Minibinder variants against an exposed strand of PncC

This site on nicotinamide-nucleotide amidohydrolase PncC poses a mixed chemical problem. An exposed β-strand offers backbone hydrogen bonds, while the surface around it sets aromatic rings and prolines beside charged side chains. A binder has to pair with the strand and accommodate both kinds of neighbor.

Target sequence: MLQQCCQLLENLQLKVAFIESASSGYLTSQFSIHKNSGADILLGGLVSYDPSIKVSILNINPKLIETYTAESPQVTEEMCKLGQTLFQQADLIVSCTGLLKSGGSETPEKPVGTFFICISYQERIYHYHYFLSGHPEQKLRTLTQKVSDAVVALLTSTTHTASP

Starting binder sequence: NPKEPLSPEEEKEFEKQMKKFKKQMENGEDPIVFGYVFPKNPSPEEEKRRNAQFRIDDKIMKAFAAQ

Computed backbone of the complex, before any changes:
């Protein structure tokens, strides 16, 4: 639950920032809405929607995007790593790429509903790959729940290694 | 190297994850989760393991799309 996630971040005095592509600031907005007023857990976010923003603002190597496409675990991981230089005070960086709607860059290997999340915490990168259904906003609501669950899990001492 | 073949152990892990993925899709379960953790600055050996896992994921999605 997102409220539980925000409370846990607050109790641990941890700060999060988001680097969002397909989610277009939805994750950042949902954390802002559900945190306690005045809680110092949200530094902000970058909406790196177009691939050019990933290059110009985050300094992602364009070769990485050419090799793996913008919607990939490799680009999502790099967004997470480079996002740390934008949000130096963040304890967690959450990055997101994916395919929200048809008529874009979906492929048979990456159909509509594919989402890649990376979470940087301490010296580790956590990778999550989701395949979500429903209309676009429903996908983003489900994604928010998945990210919240992932953050809660990794902040408890029993989840430092993701094992499905 | 995205073209590198999976080891026998990696192929076994692919089959296990593919079976789980198919069952979830057949049951109308959604969403599906793959989760891994790696160091921010992996050793060359850790990097090979990470890249192998990404190849497993890619193989799962390609096989799913072929159905």
């Amino acid at each position: 639950m997102l409220q539980q996630c925000c409370q846990l971040l607050e109790n641990l005095q941890l700060k999060v920032a988001f680097i969002e592509s397909a989610s277009s600031g939805y994750l950042t907005s949902q954390f802002s809405i559900h945190k306690n007023s005045g809680a110092d857990i949200l530094l902000g976010g970058l909406v790196s929607y177009d691939p050019s923003i990933k290059v110009s603002i985050l300094n992602i190597n364009p070769k990485l995007i050419e090799t793996y496409t913008a919607e990939s675990p490799q680009v999502t991981e790099e967004m997470c790593k480079l996002g740390q230089t934008l949000f130096q005070q963040a304890d967690l960086i959450v990055s997101c790429t994916g395919l929200l709607k048809s008529g874009g860059s979906e492929t048979p290997e990456k159909p509509v509903g594919t989402f890649f999340i990376c979470i940087s915490y301490q010296e580790r990168i956590y990778h999550y790959h989701y395949f979500l259904s429903g209309h676009p906003e429903q996908k983003l609501r489900t994604l928010t729940q998945k990210v919240s669950d992932a953050v809660v899990a990794l902040l408890t001492s029993t989840t430092h290694t993701a094992s499905p | 190297n995205p073209k590198e073949p999976l080891s026998p152990e990696e192929e076994k892990e692919f089959e296990k994850q593919m079976k789980k993925f198919k069952k979830q899709m057949e049951n109308g379960e959604d969403p599906i989760v793959f989760g891994y953790v790696f160091p921010k600055n992996p050793s060359p050996e850790e990097e090979k393991r990470r890249n192998a896992q990404f190849r497993i994921d890619d193989k799962i999605m390609k096989a799913f799309a072929a159905q």

The 67-residue starting design lays its own strand along target residues Ile125 to His129, with a loop at either end and two helices against the surrounding surface. All structures here are computed, and all effects on binding are predicted from those modelled interfaces rather than measured. Each step makes one or more mutations in the template, meaning the best binder so far, and is compared with it.

Step 1. Phe54Ile/Asp58Gly/Lys62Ser, all in the second helix, is expected to give a weaker binder. Phe54 rests against target Pro73, Gln74 and His127, whereas isoleucine reaches only Pro73. Ser62 gives up the lysine's packing against target Glu109, which position 58 only grazes before and after. Lost packing and a helix-loosening glycine could both contribute, but their effects cannot be separated.

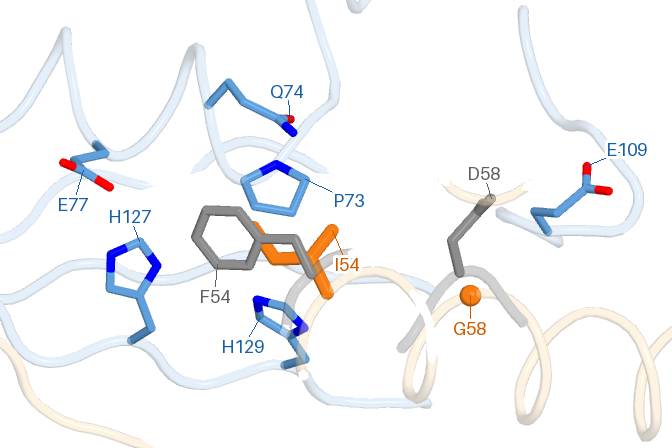
Phe54Ile and Asp58Gly, with old side chains in gray, new ones in orange, and target residues including Pro73, Gln74, Glu109 and His127 in blue. The close-ups each come from a single predicted structure, whose polar contacts are dashed; some don't hold up in repeat predictions, and the text doesn't count them.

Step 2. Asp57Gln, in the second helix, leaves the prediction about level, and the template stays. Glutamine keeps the hydrogen bond to target His129 but no longer lies against that residue. The negative charge at this position appears dispensable.

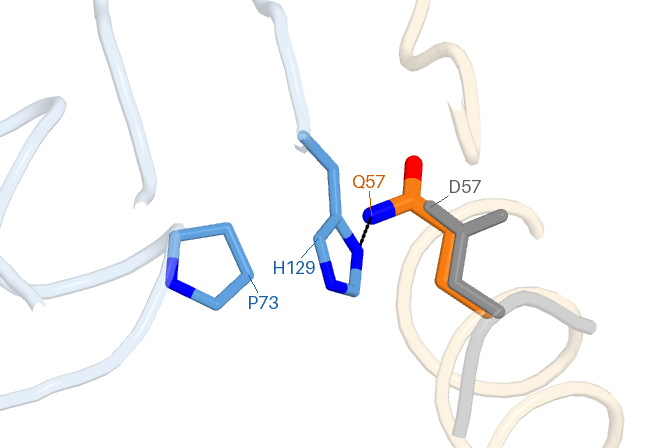
Asp57Gln beside target Pro73 and His129.

Step 3. Asp30Glu/Phe38Gly/Phe54Asp comes out far behind in the prediction. In the template, loop residue Asp30 hydrogen-bonds to target Ser133, while Phe38 in the strand and Phe54 in the second helix both meet target His127. The variant cannot be placed reliably on the target, so its contacts are unknown and no single mutation can be blamed.

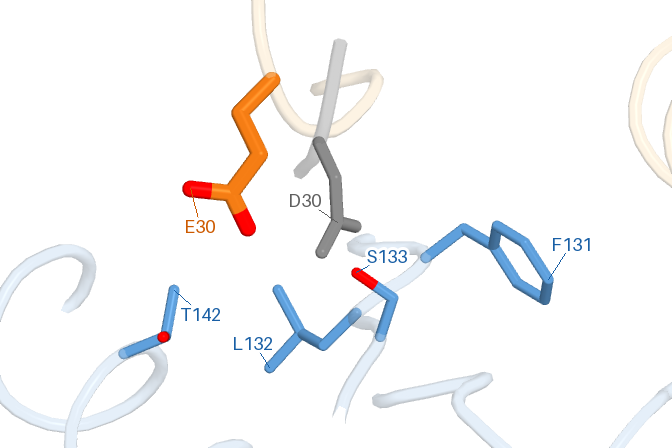
Asp30Glu with target Phe131, Leu132, Ser133 and Thr142.

Step 4. Phe38Ile, at the end of the binder's strand, comes out ahead in the prediction and becomes the template. The backbone hydrogen bond to target Ile125 persists. The ring's contact with target His127 goes, but binder Phe34 now meets that histidine, and binder Met61 reaches target His129. Isoleucine is β-branched and favors an extended backbone, which may suit strand pairing enough to outweigh the loss of the ring.

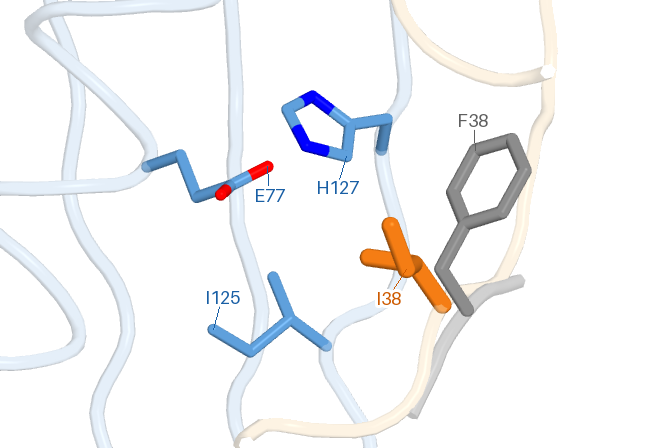
Phe38Ile near target Glu77, Ile125 and His127.

Step 5. With Phe54Leu in the second helix, the design is expected to be a much weaker binder. Leucine still covers target Pro73 and Gln74 but misses His127, as isoleucine does in step 1. Binder Phe34 also leaves that histidine, and binder Met25 leaves target Phe131. Hydrophobicity alone seems insufficient here, and the reach and flat face of the ring probably matter.

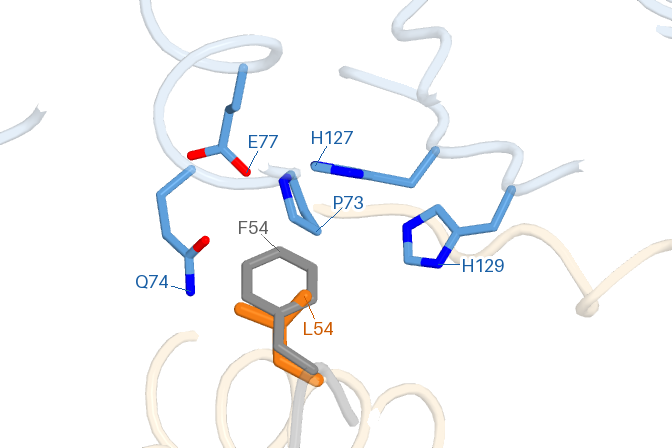
Phe54Leu among target Pro73, Gln74, Glu77, His127 and His129.

Step 6. Asp30Ser, in the loop before the strand, falls far behind in the prediction. Aspartate nestles against target Leu132 and Thr142, hydrogen-bonds to Ser133, and bonds through its backbone to Lys146. Serine retains only a glancing contact with that lysine. The carboxylate plausibly fastens this loop in a way that a short, neutral hydroxyl cannot.

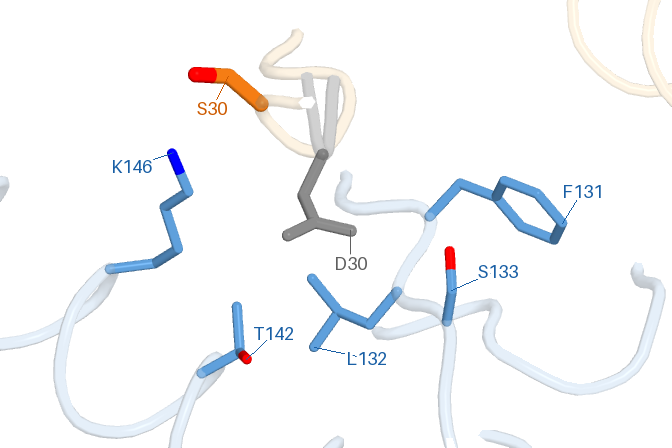
Asp30Ser with target Leu132, Ser133, Thr142 and Lys146.

Step 7. Phe64Leu, near the end of the second helix, is expected to weaken binding. Phenylalanine lies against target Phe131, while leucine finds no lasting partner in this variant. Binder Met25 also loses Phe131, and binder Asp30 loses its hold on target Leu132 and Ser133. The aromatic pairing may help seat this whole end of the binder.

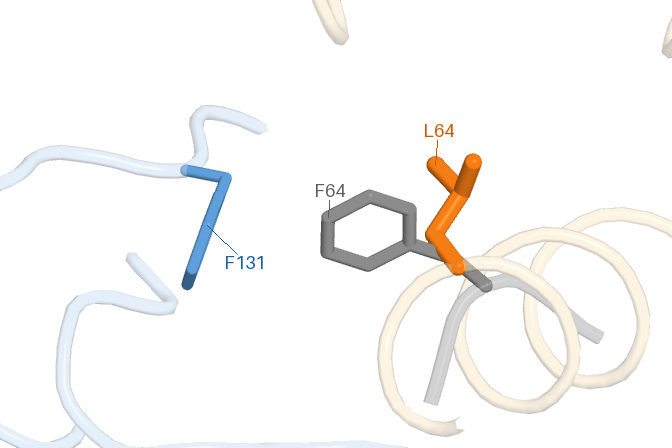
Phe64Leu next to target Phe131.

Step 8. Ile32Thr/Tyr36His/Met61Ile, spanning loop, strand and second helix, comes out behind in the prediction. Thr32 stays on target Tyr130, and His36 keeps the backbone bond to target His127 while adding packing there. Ile61 retains target Glu109 and Pro111 but loses His129 and Phe131. Its shorter reach is a plausible cause, although this step does not isolate it.

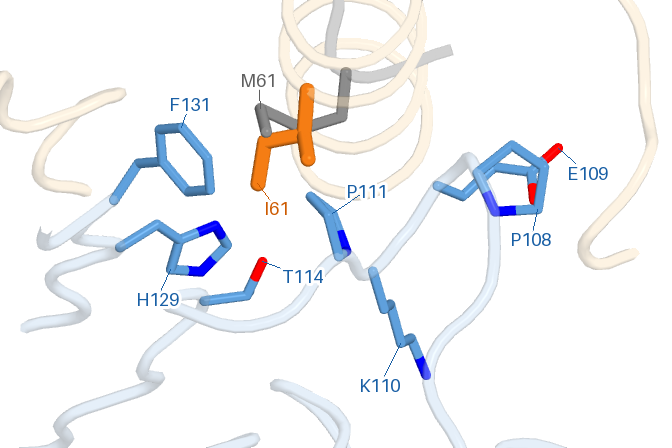
Met61Ile among target Glu109, Pro111, His129 and Phe131.

Step 9. Phe34Ser, in the strand, is expected to give a much stronger binder and is carried forward. Serine preserves the backbone bond to target His129 while giving up the ring's packing on His127 and His129. Elsewhere, binder Phe21 reaches target Phe131, binder Val33 meets target Tyr130, and binder Tyr36 hydrogen-bonds to target His127, though some other contacts lapse. Removing a bulky ring may let the neighboring residues settle more favorably.

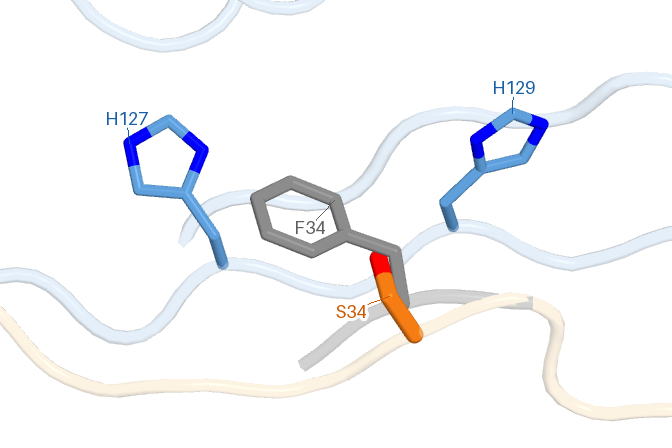
Phe34Ser opposite target His127 and His129.

Step 10. Asp30Tyr/Arg50Lys/Phe64Leu, in the loop and second helix, lands far behind in the prediction. Tyr30 keeps only the backbone bond to target Lys146, losing Leu132, Ser133 and Thr142. Lys50 preserves the salt bridge to target Glu77, and Leu64 does reach target Phe131 this time. Steps 6 and 7 cast suspicion on positions 30 and 64, without settling their shares.

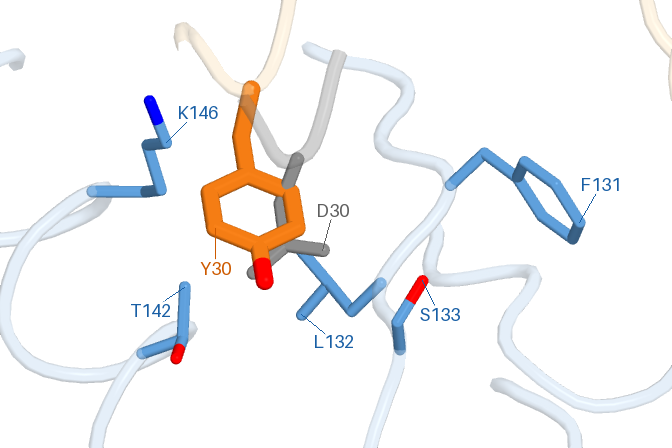
Asp30Tyr near target Leu132, Ser133, Thr142 and Lys146.

Step 11. Ile32Thr, in the loop before the strand, makes little difference to the prediction and is not kept. Either side chain leans on target Tyr130, although binder Val33 loses its contact with that ring. Position 32 seems to tolerate a polar group.

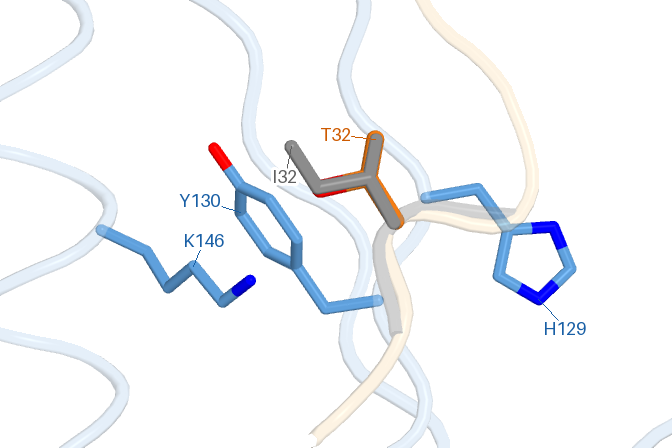
Ile32Thr with target His129, Tyr130 and Lys146.

Step 12. Met61Thr, in the second helix, is expected to make a weaker binder. Methionine stretches across target Glu109, Pro111 and Phe131, and threonine trades that packing for a hydrogen bond to the Glu109 backbone. Together with step 8, this suggests that a long, flexible, nonpolar side chain fills the space better than a short, branched one.

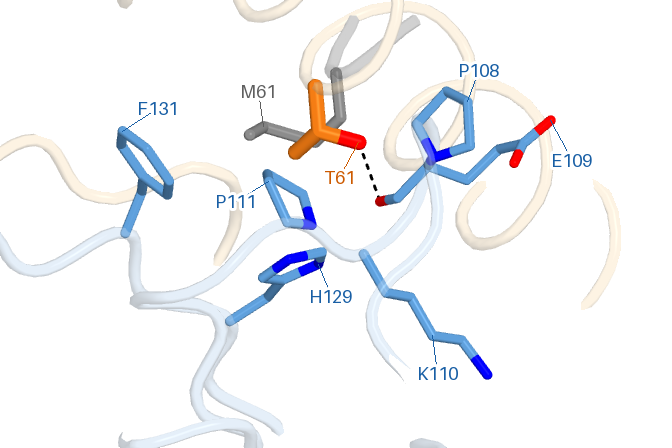
Met61Thr among target Pro108, Glu109, Pro111 and Phe131.

Step 13. Asp57Asn, in the second helix, comes out about even in the prediction, so the template stands. Aspartate hydrogen-bonds to target His129 and rests against it, whereas asparagine only brushes it. Either that bond contributes little, or new packing elsewhere, such as binder Arg50 against target Glu77, makes up for it.

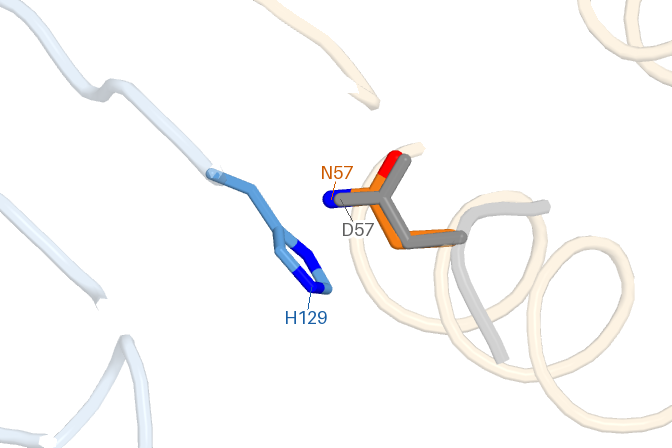
Asp57Asn beside target His129.

Step 14. Val33His/Asp58Arg/Lys62Arg, in the strand and second helix, is expected to be a much weaker binder. His33 keeps the backbone bond to target His129 but loses valine's packing on His129 and Tyr130. Arg58 largely withdraws from target Glu109, while Arg62 maintains the salt bridge to it. Binder Asp30 also loses bonds to target Ser133 and Lys146, so a disturbed loop may contribute, whichever mutation causes it.

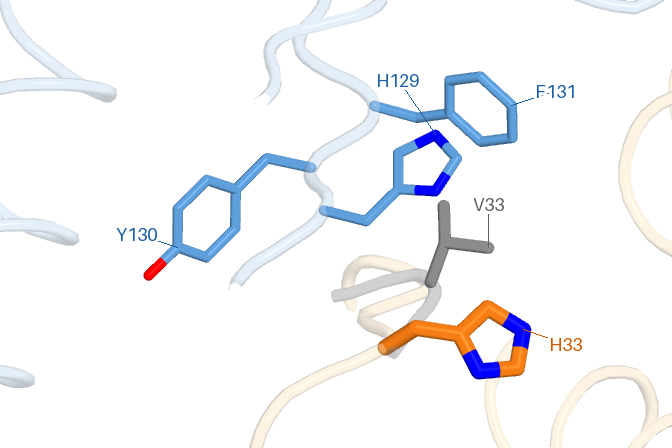
Val33His with target His129, Tyr130 and Phe131.

Step 15. Ala65Val, at the end of the second helix, leaves predicted binding essentially unchanged and is not carried forward. Valine keeps alanine's contact with target Pro108 and extends to Pro111. A little extra nonpolar contact at this rim apparently counts for little.

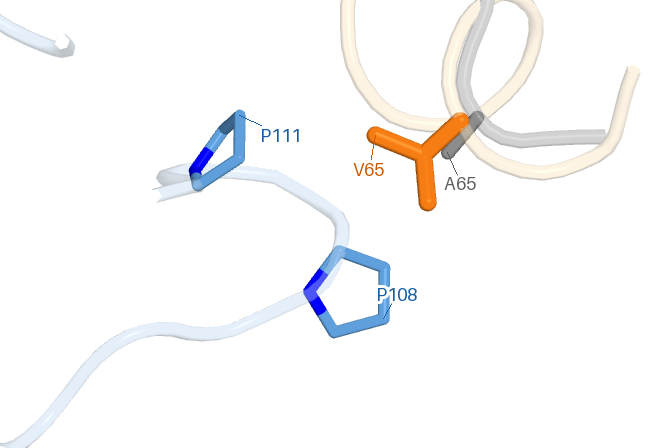
Ala65Val beside target Pro108 and Pro111.

Step 16. Ile32Gln/Tyr36Phe/Ala65Met, across loop, strand and second helix, comes out ahead in the prediction and becomes the template. Gln32 stays against target Tyr130. Phe36 loses the hydroxyl's hydrogen bond to target His127 but keeps its packing and backbone bond, and Met65 meets target Pro111 in place of Pro108. The backbone of binder Lys40 gains a bond to target Lys81, but that also happens in step 15 without benefit. The contacts do not clearly explain the gain, which belongs to the mutations as a group.

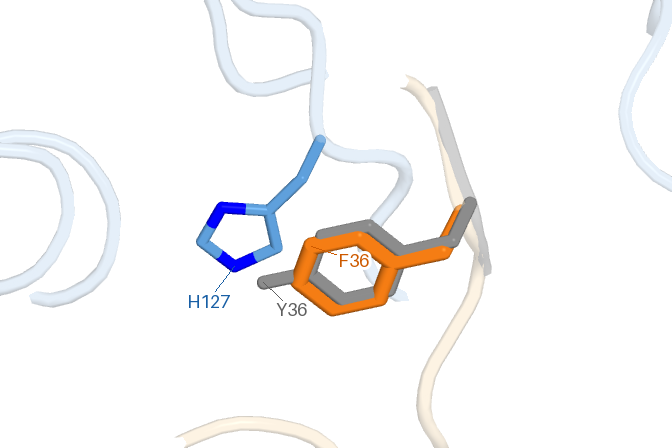
Tyr36Phe next to target His127.

Step 17. Val33Gln, at the start of the strand, drops far behind in the prediction. Glutamine retains both the backbone bond and the packing with target His129. The losses are nearby: binder Ser34 no longer pairs with His129, and binder Asp30 loses bonds to target Lys146 and the Ser133 backbone. Compact, β-branched valine may hold the junction of loop and strand in shape.

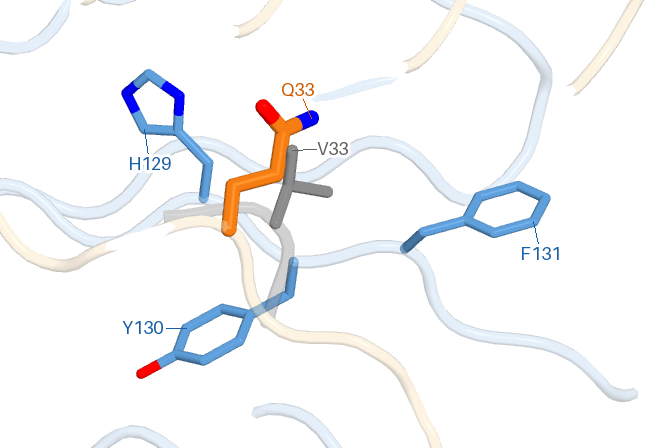
Val33Gln near target His129, Tyr130 and Phe131.

Step 18. Val33Ser, at the same strand position, is expected to give a much weaker binder. Serine loses the backbone bond to target His129 and scarcely meets that residue, while binder Asp30 loses its hydrogen bonds to target Ser133. Since smaller and larger polar replacements both fare badly, valine's branching and nonpolar character probably matter more than size alone.

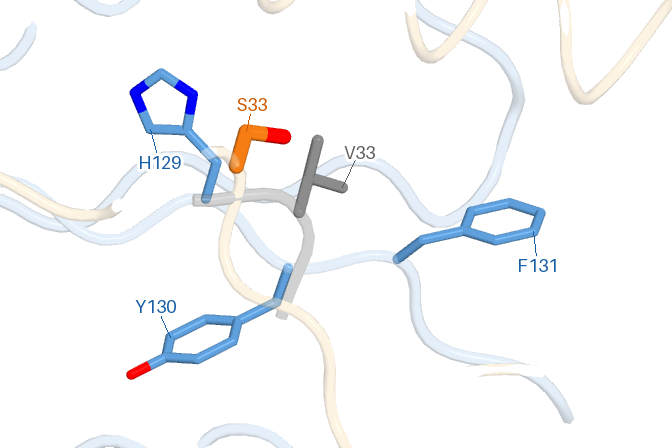
Val33Ser opposite target His129, Tyr130 and Phe131.

Step 19. Lys20Leu, in the first helix, comes out roughly level in the prediction and is not kept. Neither lysine nor leucine makes a persistent contact with the target, which fits a position outside the working interface.

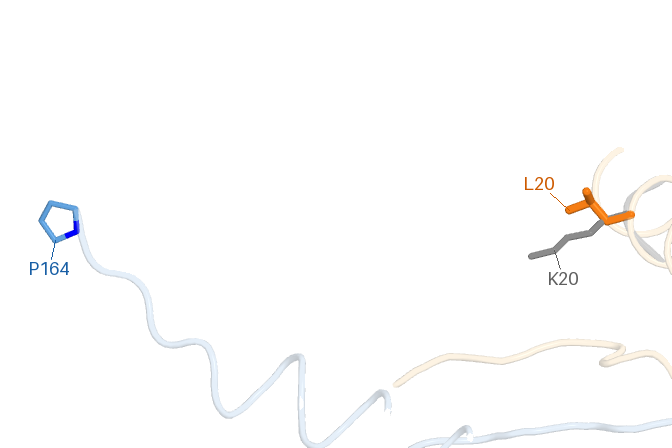
Lys20Leu with target Pro164.

The best design overall is the template from step 16, carrying Ile32Gln/Phe34Ser/Tyr36Phe/Phe38Ile/Ala65Met. It is expected to be a much stronger binder than the starting design, and its interface is modelled with confidence.

Final binder sequence: NPKEPLSPEEEKEFEKQMKKFKKQMENGEDPQVSGFVIPKNPSPEEEKRRNAQFRIDDKIMKAFMAQ

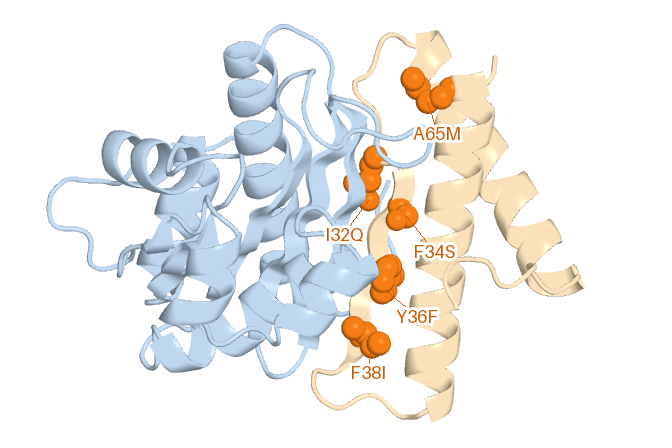
The whole final complex, with the target in pale blue, the binder in pale orange, and side chains that differ from the start as orange spheres.

Against this target, the predictions favor a binder whose backbone pairs with the stretch from target Glu123 to Phe131, through binder Pro31, Val33, Ser34, Phe36, Ile38 and Lys40. Along that strand they prefer nonpolar, β-branched side chains at 33 and 38, and small serine over bulky phenylalanine at 34. Beside it they favor Asp30 for hydrogen bonding to target Ser133, an aromatic Phe54 spanning target Pro73, Gln74 and His127, and a long Met61 and aromatic Phe64 against target Phe131. Binder Gln32, Phe36 and Met65 are supported only as a set.

The single mutations tried at binder positions 20, 32, 57 and 65 change predicted binding little, so these offer the most freedom. The predictions argue against polar replacements for Val33, exchanging Asp30, aliphatic substitutes for Phe54 or Phe64, and shortening Met61. Such mutations often cost contacts beyond their own position, especially where the binder meets target Phe131 and Ser133.